# Side-chain swaps in an antibody Fv designed against a DUF2262 protein

The target was a DUF2262 domain-containing protein from Bacillota.

Target sequence: MNFDESLQQYTYEHEGVTFVWDEEPDCDFIDKVELLSKNYQENLNRIINFMLADLKEMYGEVSEEDVKNKLGKPIIDYNQGIVSYCEQTFDDWHLFEFEFLDDQFETLKCFSVNG

Starting Fv, numbered sequentially along each chain: VH: EVQLVESGGGLVQPGGSLRLSCAASGFTISIFATNWVRQAPGKGLEWVGEIGPKIYPGTTHYAESVKGRFTISRDDSKNSLYLQMNSLKTEDTAVYYCARLRDYGLFFRRLGLDEDPWGQGTTVTVSS VL: DIVMTQTPLSLSVTPGQPASISCKSSQSGLNEYAERYYNWVLQKPGQSPQRLIYEISNRSSGVPDRFSGSGSGTDFTLKISRVEAEDVGVYYCMQSFQGPTFGQGTKLEIK

Computed backbone of the complex, before any changes:
């Protein structure tokens, strides 16, 4: 577990997903990280479809494959229920965020373009 | 408690160079995009350029009027940002402000401040 | 570049009367996310600029409730319900979506 000066948060990477906390997490955080990392990957198509209409409106012709290739590594704050994409390559001005309400990423809301 | 303080302004001849500094306190400058904005005497505000947050790979952007002549950089160990101005012209005469103008979302707002600080400005006069 | 056009450029108001400033963005029809990027900035005489309104309608801390922002699409308005002497200064609309840009400024004076 390392404190990331760029984020001003504790971070942990697991299978291409970065997890963050404002305070050092409980010692059993690995179970939650493994669960959420697995569920994120298994539900990636739903997550992409949640954002796709908005990304088309902003960037024009955008396919599901474009999103997979350009979205970049997610940052997950499960205490806040937020996923952020700071490494997206649709442009060099913005980052993307959305909120999730459950560990299965079934209820997603508040997609936003920030920056 | 959140502050930006500019320094390094002065009188310089056309064609000369000058380096401005902007020191941040009360927040970590690398978390946010930081901007230079200038105001010529009796004129409105003009954006000059920005350096993005470190995690959104410190990308620099410039207004067309200064591109190729001005360079923005950041020194994280000093919590400071710089504006290197080369090939100065009389139309570059202005008060130069550093400011935080862009919001990087709810995720990053929790780390920083909801304020939008502007410095007090430093005056650059380009004249023979 | 996104051009921000303010009207009027100068405004002379009797104390206690309302004032209204309009701003139009050259970038039309972006989407609902663009609303996050429209702001109003006030520069009082002899002072640095300061943010007044963010995300179209949210007042910054310490801004009196006689100030209100509204708008959608490309058209934005700042209103002061009752102008006071401390409100003198230059008001700028600003977008921060890509390469921040400012309107020309509206100078508010007391009649």
């Amino acid at each position: 577990m390392n404190f990331d000066e760029s984020l001003q948060q504790y971070t942990y990477e697991h299978e291409g997903v970065t997890f963050v906390w404002d305070e050092e997490p409980d010692c059993d955080f690995i179970d939650k990280v493994e669960l959420l990392s697995k569920n994120y990957q298994e539900n990636l198509n739903r997550i992409i479809n949640f954002m796709l209409a908005d990304l088309k409106e902003m960037y024009g012709e955008v396919s599901e494959e474009d999103v997979k290739n350009k979205l970049g590594k997610p940052i997950i704050d499960y205490n806040q229920g937020i996923v952020s994409y700071c490494e997206q390559t649709f442009d060099d001005w913005h980052l993307f965020e959305f909120e999730f309400l459950d560990d299965q990423f079934e209820t997603l809301k508040c997609f936003s373009v920030n920056g | 408690e959140v502050q930006l303080v500019e320094s390094g302004g002065g009188l310089v001849q056309p064609g000369g160079s000058l380096r401005l500094s902007c020191a941040a306190s009360g927040f970590t400058i690398s978390i946010f995009a930081t901007n230079w904005v200038r105001q010529a005497p009796g004129k409105g505000l003009e954006w000059v350029g920005e350096i993005g947050p470190k995690i959104y790979p410190g990308t620099t952007h410039y207004a067309e009027s200064v591109k190729g002549r001005f360079t923005i950089s950041r020194d994280d160990s000093k919590n400071s940002l710089y504006l290197q101005m080369n090939s100065l012209k009389t139309e570059d005469t202005a008060v130069y402000y550093c400011a935080r103008l862009r919001d990087y979302g709810l995720f990053f707002r929790r780390l920083g401040l909801d304020e939008d600080p502007w410095g007090q400005g430093t005056t650059v006069t380009v004249s023979s | 570049d996104i051009v921000m056009t303010q009207t009027p450029l100068s405004l002379s108001v009797t104390p206690g009367q309302p004032a209204s400033i309009s701003c139009k963005s050259s970038q039309s029809g972006l989407n609902e996310y663009a609303e996050r990027y429209y702001n109003w900035v006030l520069q009082k005489p002899g002072q640095s600029p300061q943010r007044l309104i963010y995300e179209i309608s949210n007042r910054s801390s310490g801004v009196p409730d006689r100030f209100s922002g509204s708008g959608s699409g490309t058209d934005f308005t700042l209103k002061i319900s009752r102008v006071e002497a401390e409100d003198v200064g230059v008001y700028y609309c600003m977008q921060s979506f890509q390469g921040p840009t400012f309107g020309q400024g509206t100078k508010l004076e007391i009649k």

All structures were computed rather than measured, and each outcome reflects a model's assessment of the predicted interface.

## Trial 1. Heavy R102G/Y104A

Both swaps removed large CDR-H3 side chains. Heavy R102 had lain against target W93 and G115, hydrogen-bonding to the W93 backbone, while heavy Y104 had covered target L95 and G115. Following R102G/Y104A, the target was predicted to be bound worse than by the starting design, which remained the parent sequence. Neither small residue kept a steady contact. The lost surface probably outweighed a new hydrogen bond from light Y33 to the target F111 backbone, although the cost of each swap could not be separated.

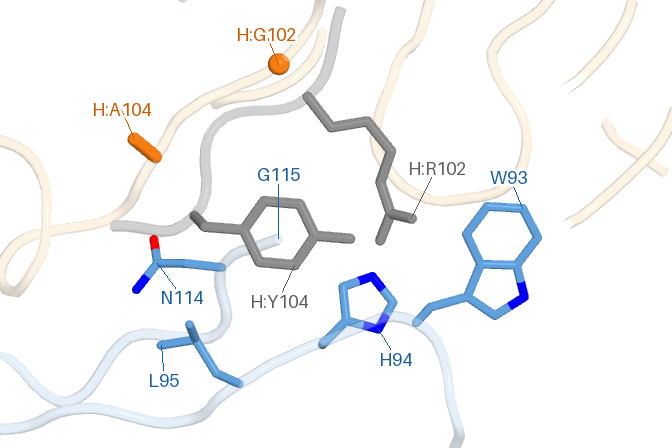
Heavy R102G/Y104A near target W93, L95 and G115, with old side chains in gray, new ones in orange and target residues in blue. In every panel, a dashed line is a polar contact in that particular model; only those that persist from model to model count as bonds in the text.

## Trial 2. Heavy F108L

Heavy F108, in CDR-H3, had rested on target L95. The complex bearing F108L was predicted to be about as tight as that of the parent sequence, which was retained. Leucine only grazed L95, suggesting that close contact from this ring was dispensable.

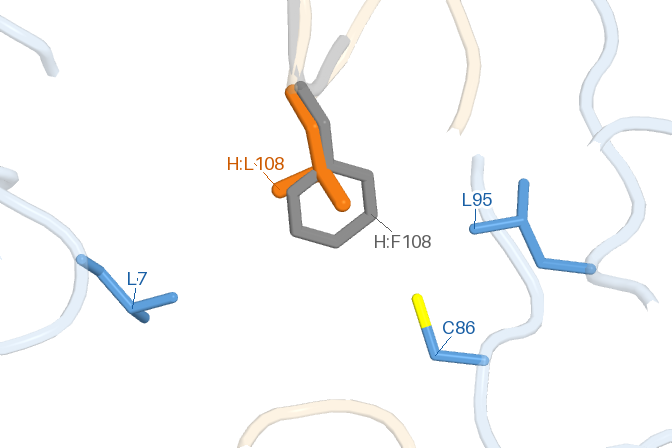
Heavy F108L near target L7, C86 and L95.

## Trial 3. Heavy Y56M/light Y37G

Heavy Y56, in CDR-H2, had contacted target C86 and H94 and hydrogen-bonded to the H94 backbone. Light Y37, in CDR-L1, had contacted target H94 and N114 and hydrogen-bonded to the V113 and N114 backbone. With Y56M/Y37G, the Fv ended up binding far better in the prediction and became the parent sequence.

Methionine kept contact with target C86 and H94 and also reached L95, whereas glycine made no steady contact. Light F97 gained target V113 and light Y33 bonded to the target F111 backbone, while light N31 lost target E57. A flexible, nonpolar methionine may have fitted this patch better, and removing the light-chain ring may have let its neighbors settle closer. Neither swap was tested alone.

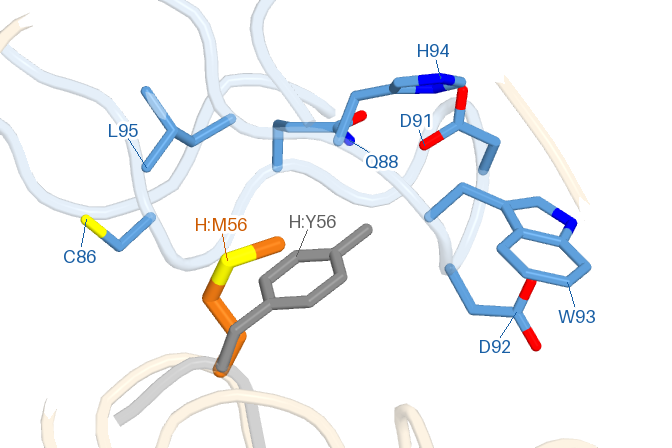
Heavy Y56M near target C86, W93, H94 and L95.

## Trial 4. Light S96Q

Light S96, in CDR-L3, had only brushed target G115. For the S96Q variant, the predicted strength of binding persisted, and the swap was not carried forward. The longer glutamine likewise made only glancing contact. Light N31 regained target E57 while light Y33 lost its hydrogen bond to target D54, changes that may have offset each other.

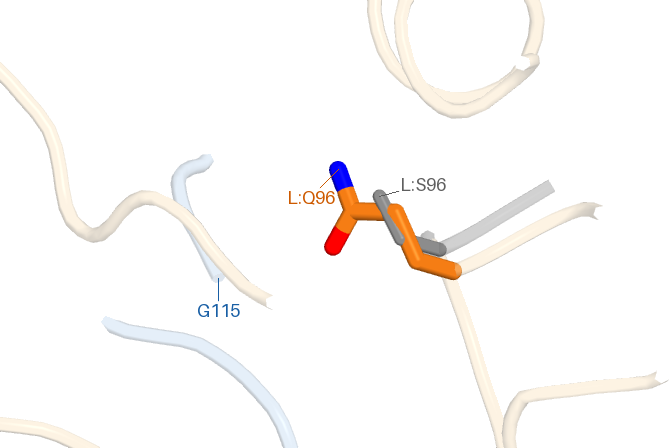
Light S96Q beside target G115.

## Trial 5. Light Q98Y

Light Q98, also in CDR-L3, had leaned on target W93. Following Q98Y, the target was expected to be bound better than by the parent sequence, and the swap was adopted. Tyrosine contacted both target W93 and H94, so its broad ring plausibly suited these aromatic residues better than an amide did. Elsewhere, heavy T28 gained contact with target Q8, and heavy R102 lost its hydrogen bond to the W93 backbone.

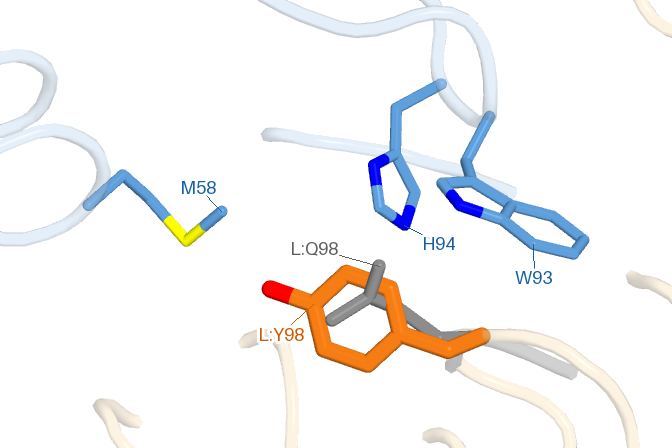
Light Q98Y near target M58, W93 and H94.

## Trial 6. Light Y33S

Light Y33, in CDR-L1, had nestled against target D54, F111, S112 and V113, hydrogen-bonding to D54 and the F111 backbone. The modelled complex bearing Y33S was likely looser than that of the parent sequence, so tyrosine stayed. Serine retained only a marginal contact with target S112, and heavy T28 lost target Q8. A hydroxyl on so short a side chain apparently could not substitute for tyrosine's reach and ring surface.

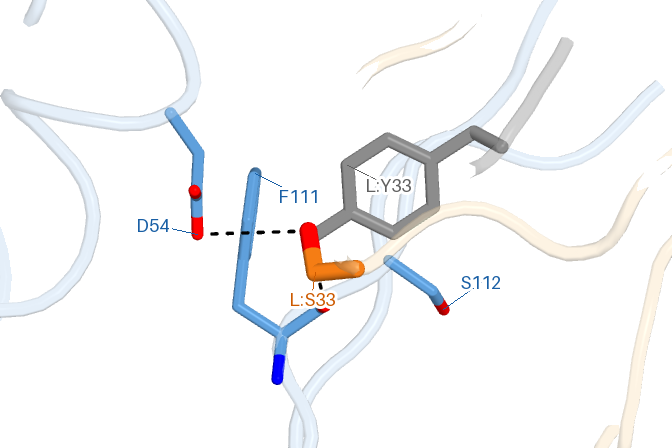
Light Y33S near target D54, F111 and S112, with the old binder superimposed on the new pose.

## Trial 7. Heavy G105S/light E35N

Heavy G105, in CDR-H3, had skimmed target E97 and N114, while light E35, in CDR-L1, had no steady target partner. As for G105S/E35N, the Fv ended up with weaker predicted binding than the parent sequence, and both swaps were dropped.

Serine lightly touched target L95 and E97, and asparagine remained unengaged. Nearby, heavy F107 lost target I75 and S84 and its backbone hydrogen bond to E97, while gaining Q9. Heavy R102 recovered its bond to the target W93 backbone. Glycine may have permitted a loop shape that seated F107, but an effect of E35N could not be excluded.

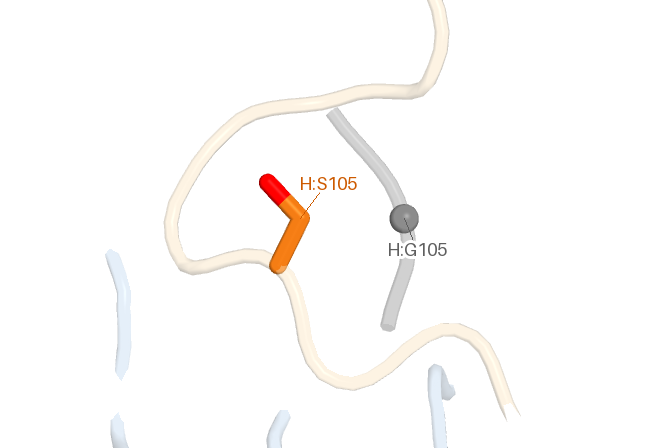
Heavy G105S, with the old binder superimposed on the new pose and no target residue close enough to be drawn.

## Trial 8. Light R36S/F97I

Light R36, in CDR-L1, had grazed target S112 and N114. Light F97, in CDR-L3, had pressed against target M58, H94 and V113, with its backbone hydrogen-bonded to H94. For the R36S/F97I variant, the computed strength of binding shrank, and the parent sequence was kept.

Isoleucine preserved the backbone bond but lost the packing, and serine made no steady contact. Light Y33 also lost target S112 and its bond to the F111 backbone. A branched aliphatic side chain probably could not replace the flat ring, though R36S may have contributed.

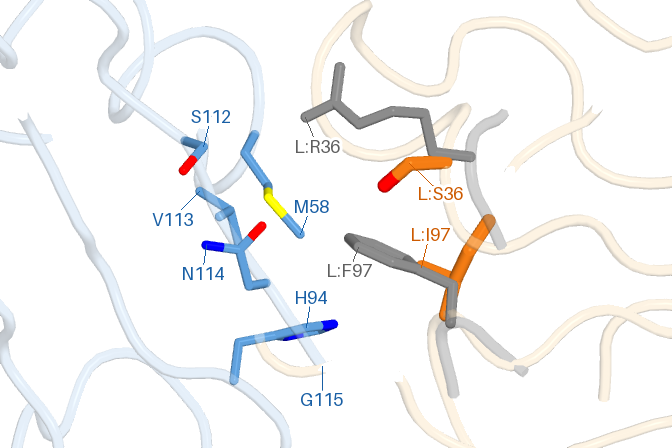
Light R36S/F97I near target M58, H94, S112, V113 and N114.

## Trial 9. Light Y33A/Y98F

Light Y33 had bridged target D54 and the F111–V113 segment, while light Y98 had lain against target W93 and H94. Following Y33A/Y98F, the target was predicted to be bound worse than by the parent sequence, and the pair was discarded. Alanine contacted only target S112, whereas phenylalanine kept both aromatic partners. Together with trial 6, this pointed to the loss of Y33 as the likelier cause.

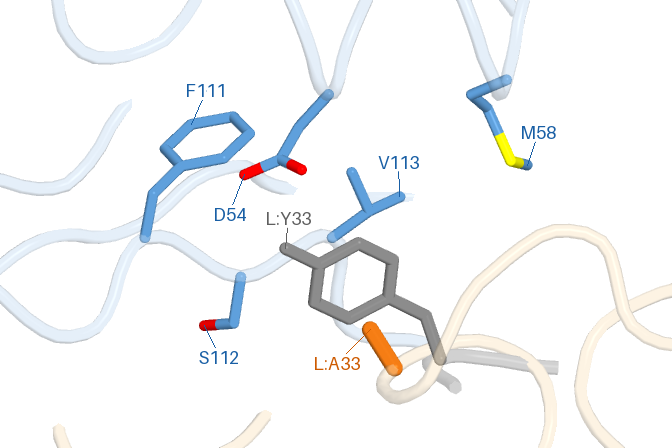
Light Y33A near target D54, F111, S112 and V113.

## Trial 10. Heavy L111R

Heavy L111, in CDR-H3, had scarcely reached target L7. In predicted tightness, the complex bearing L111R was likely no different from that of the parent sequence, which stood. Arginine formed a hydrogen bond to the L7 backbone. Such a bond may bring little net gain when it replaces bonds to water.

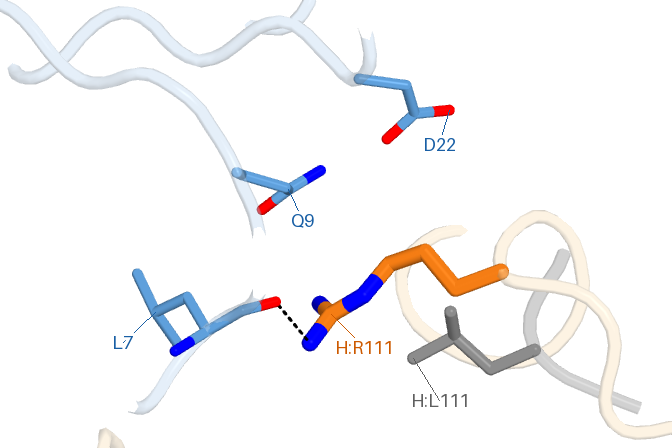
Heavy L111R near target L7, Q9 and D22.

## Trial 11. Heavy Y104G/light F97L

Heavy Y104 had covered target L95 and G115, with its backbone hydrogen-bonded to N114. Light F97 had contacted target M58, H94 and V113. With Y104G/F97L, the Fv ended up binding far worse than the parent sequence in the prediction, and neither swap was kept.

Glycine only brushed target L95, E97 and N114. Leucine, like isoleucine before it, retained just the backbone bond to target H94. Light L30 gained target M58, but heavy I55 lost target I75 and light Y33 lost target V113. Removing a ring from each chain probably stripped away too much packing, although the individual costs were unresolved.

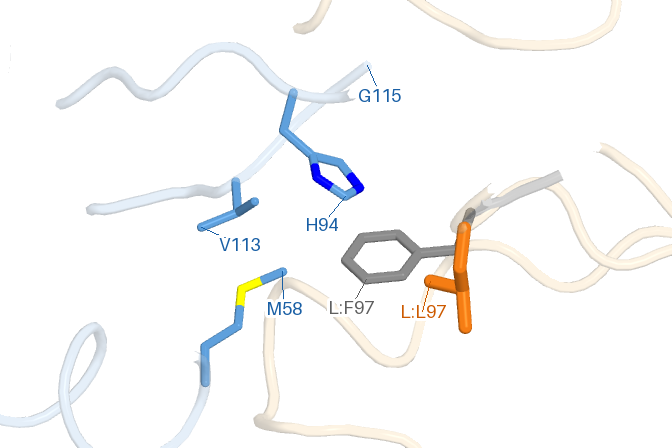
Light F97L near target M58, H94, V113 and G115.

## Trial 12. Heavy K54E

Heavy K54, in CDR-H2, had rested against target S6. For the K54E variant, the expected strength of binding held steady, and the parent sequence was unchanged. Glutamate kept the S6 contact, and heavy F107 gained target I82. Charge seemed to matter little beside this neutral partner.

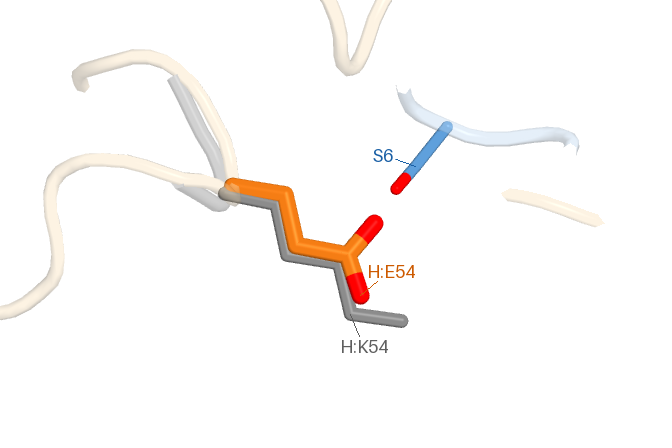
Heavy K54E beside target S6.

## Trial 13. Heavy I31F/R110T

Heavy I31, in CDR-H1, had touched target Q8. Heavy R110, in CDR-H3, had formed a salt bridge with target D22 and hydrogen bonds to Q9 and the L7 backbone. Following I31F/R110T, the target was predicted to be bound less well than by the parent sequence, so the pair was set aside. Phenylalanine spread across target S6, L7 and Q8, but threonine had no steady partner, and heavy T28 lost Q8. Losing arginine's polar network plausibly outweighed the added surface, though neither swap was isolated.

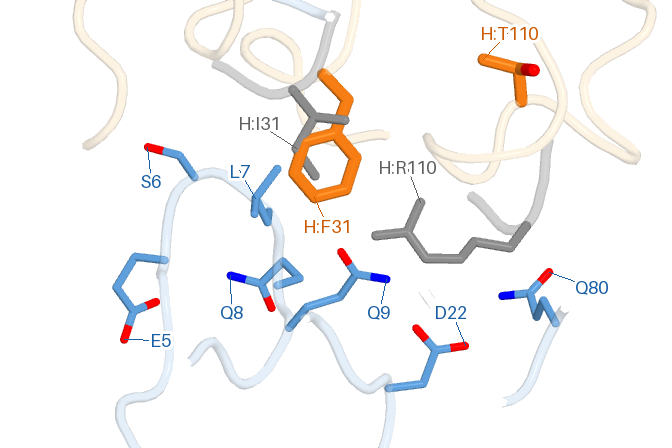
Heavy I31F/R110T near target S6, L7, Q8, Q9 and D22.

## Trial 14. Light G99P

Light G99, in CDR-L3, had made faint contact with target W93. The modelled complex bearing G99P was likely looser than that of the parent sequence, and glycine was retained. The new proline, light P100 and heavy W47 all gained packing against W93. However, light Y98 lost W93, heavy T59 lost target D92, and heavy T28 lost target Q8. Proline's constrained backbone may have traded a favorable arrangement for less useful contacts.

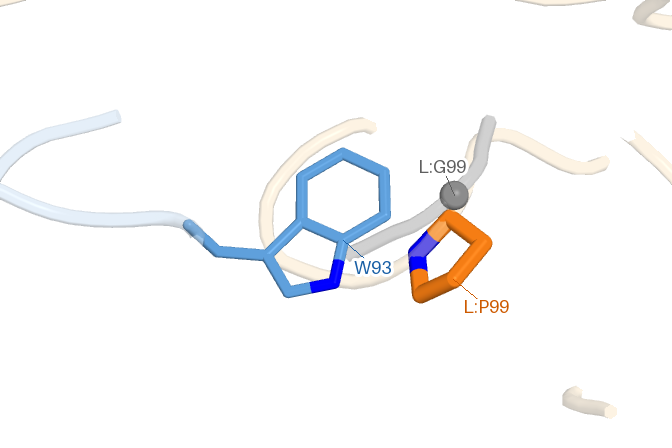
Light G99P beside target W93.

## Trial 15. Heavy M56Y/Y104P

Heavy M56 had contacted target C86, H94 and L95. Heavy Y104 had covered target L95 and G115 and bonded through its backbone to N114. As for M56Y/Y104P, the Fv ended up with far weaker predicted binding, and the parent sequence stood.

The restored tyrosine contacted target C86 and L95 but not H94. Proline barely reached L95 and lost the N114 bond. Heavy K54 also lost target S6, and heavy T28 and I31 lost target Q8. Lacking both an aromatic ring and a backbone NH, proline was plausibly a poor substitute, but reversing Y56M may also have been costly.

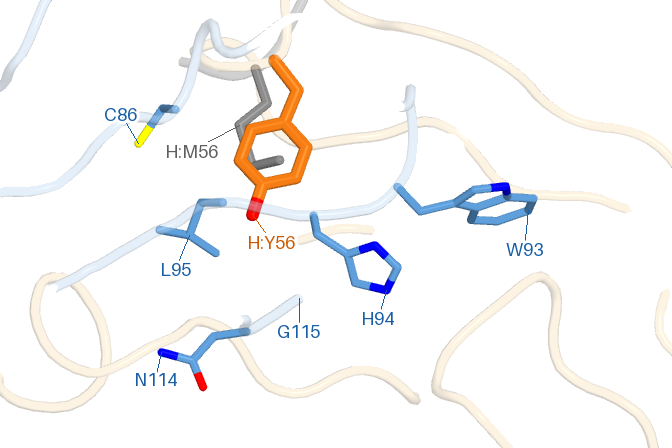
Heavy M56Y near target C86, W93, H94 and L95.

## The resulting design and the target's preferences

The best design was that of trial 5, carrying heavy Y56M and light Y37G/Q98Y. It was predicted to bind far better than the start, with a confidently modelled interface.

Final sequence: VH: EVQLVESGGGLVQPGGSLRLSCAASGFTISIFATNWVRQAPGKGLEWVGEIGPKIMPGTTHYAESVKGRFTISRDDSKNSLYLQMNSLKTEDTAVYYCARLRDYGLFFRRLGLDEDPWGQGTTVTVSS VL: DIVMTQTPLSLSVTPGQPASISCKSSQSGLNEYAERGYNWVLQKPGQSPQRLIYEISNRSSGVPDRFSGSGSGTDFTLKISRVEAEDVGVYYCMQSFYGPTFGQGTKLEIK

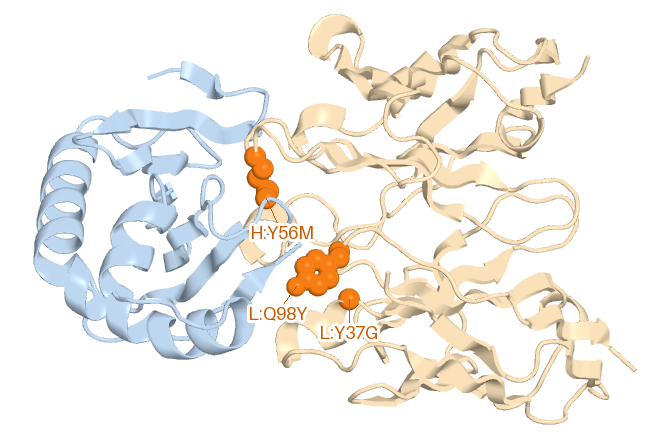
The final complex, with the target in pale blue, the binder in pale orange and side chains that differ from the start as orange spheres.

The predictions favored aromatic and nonpolar coverage of target W93–L95 and F111–G115. On the light chain, this meant tyrosine at 33 to reach target D54, phenylalanine at 97 against target M58, H94 and V113, and an aromatic ring at 98 beside target W93. On the heavy chain, it meant tyrosine at 104 and a flexible methionine at 56, the latter in combination with light G37. Heavy R102 against target W93, heavy F107 against target L7 and I75, and the salt bridge from heavy R110 to target D22 extended the interface. The preferences for light Y33 and Y98 rested on single swaps, and the others on paired swaps or contacts alone.

Heavy K54E, F108L and L111R and light S96Q were tolerated without benefit. The predictions disfavored shortening light Y33, placing proline at light 99, and every combination that replaced light F97 or heavy R102, Y104, G105 or R110.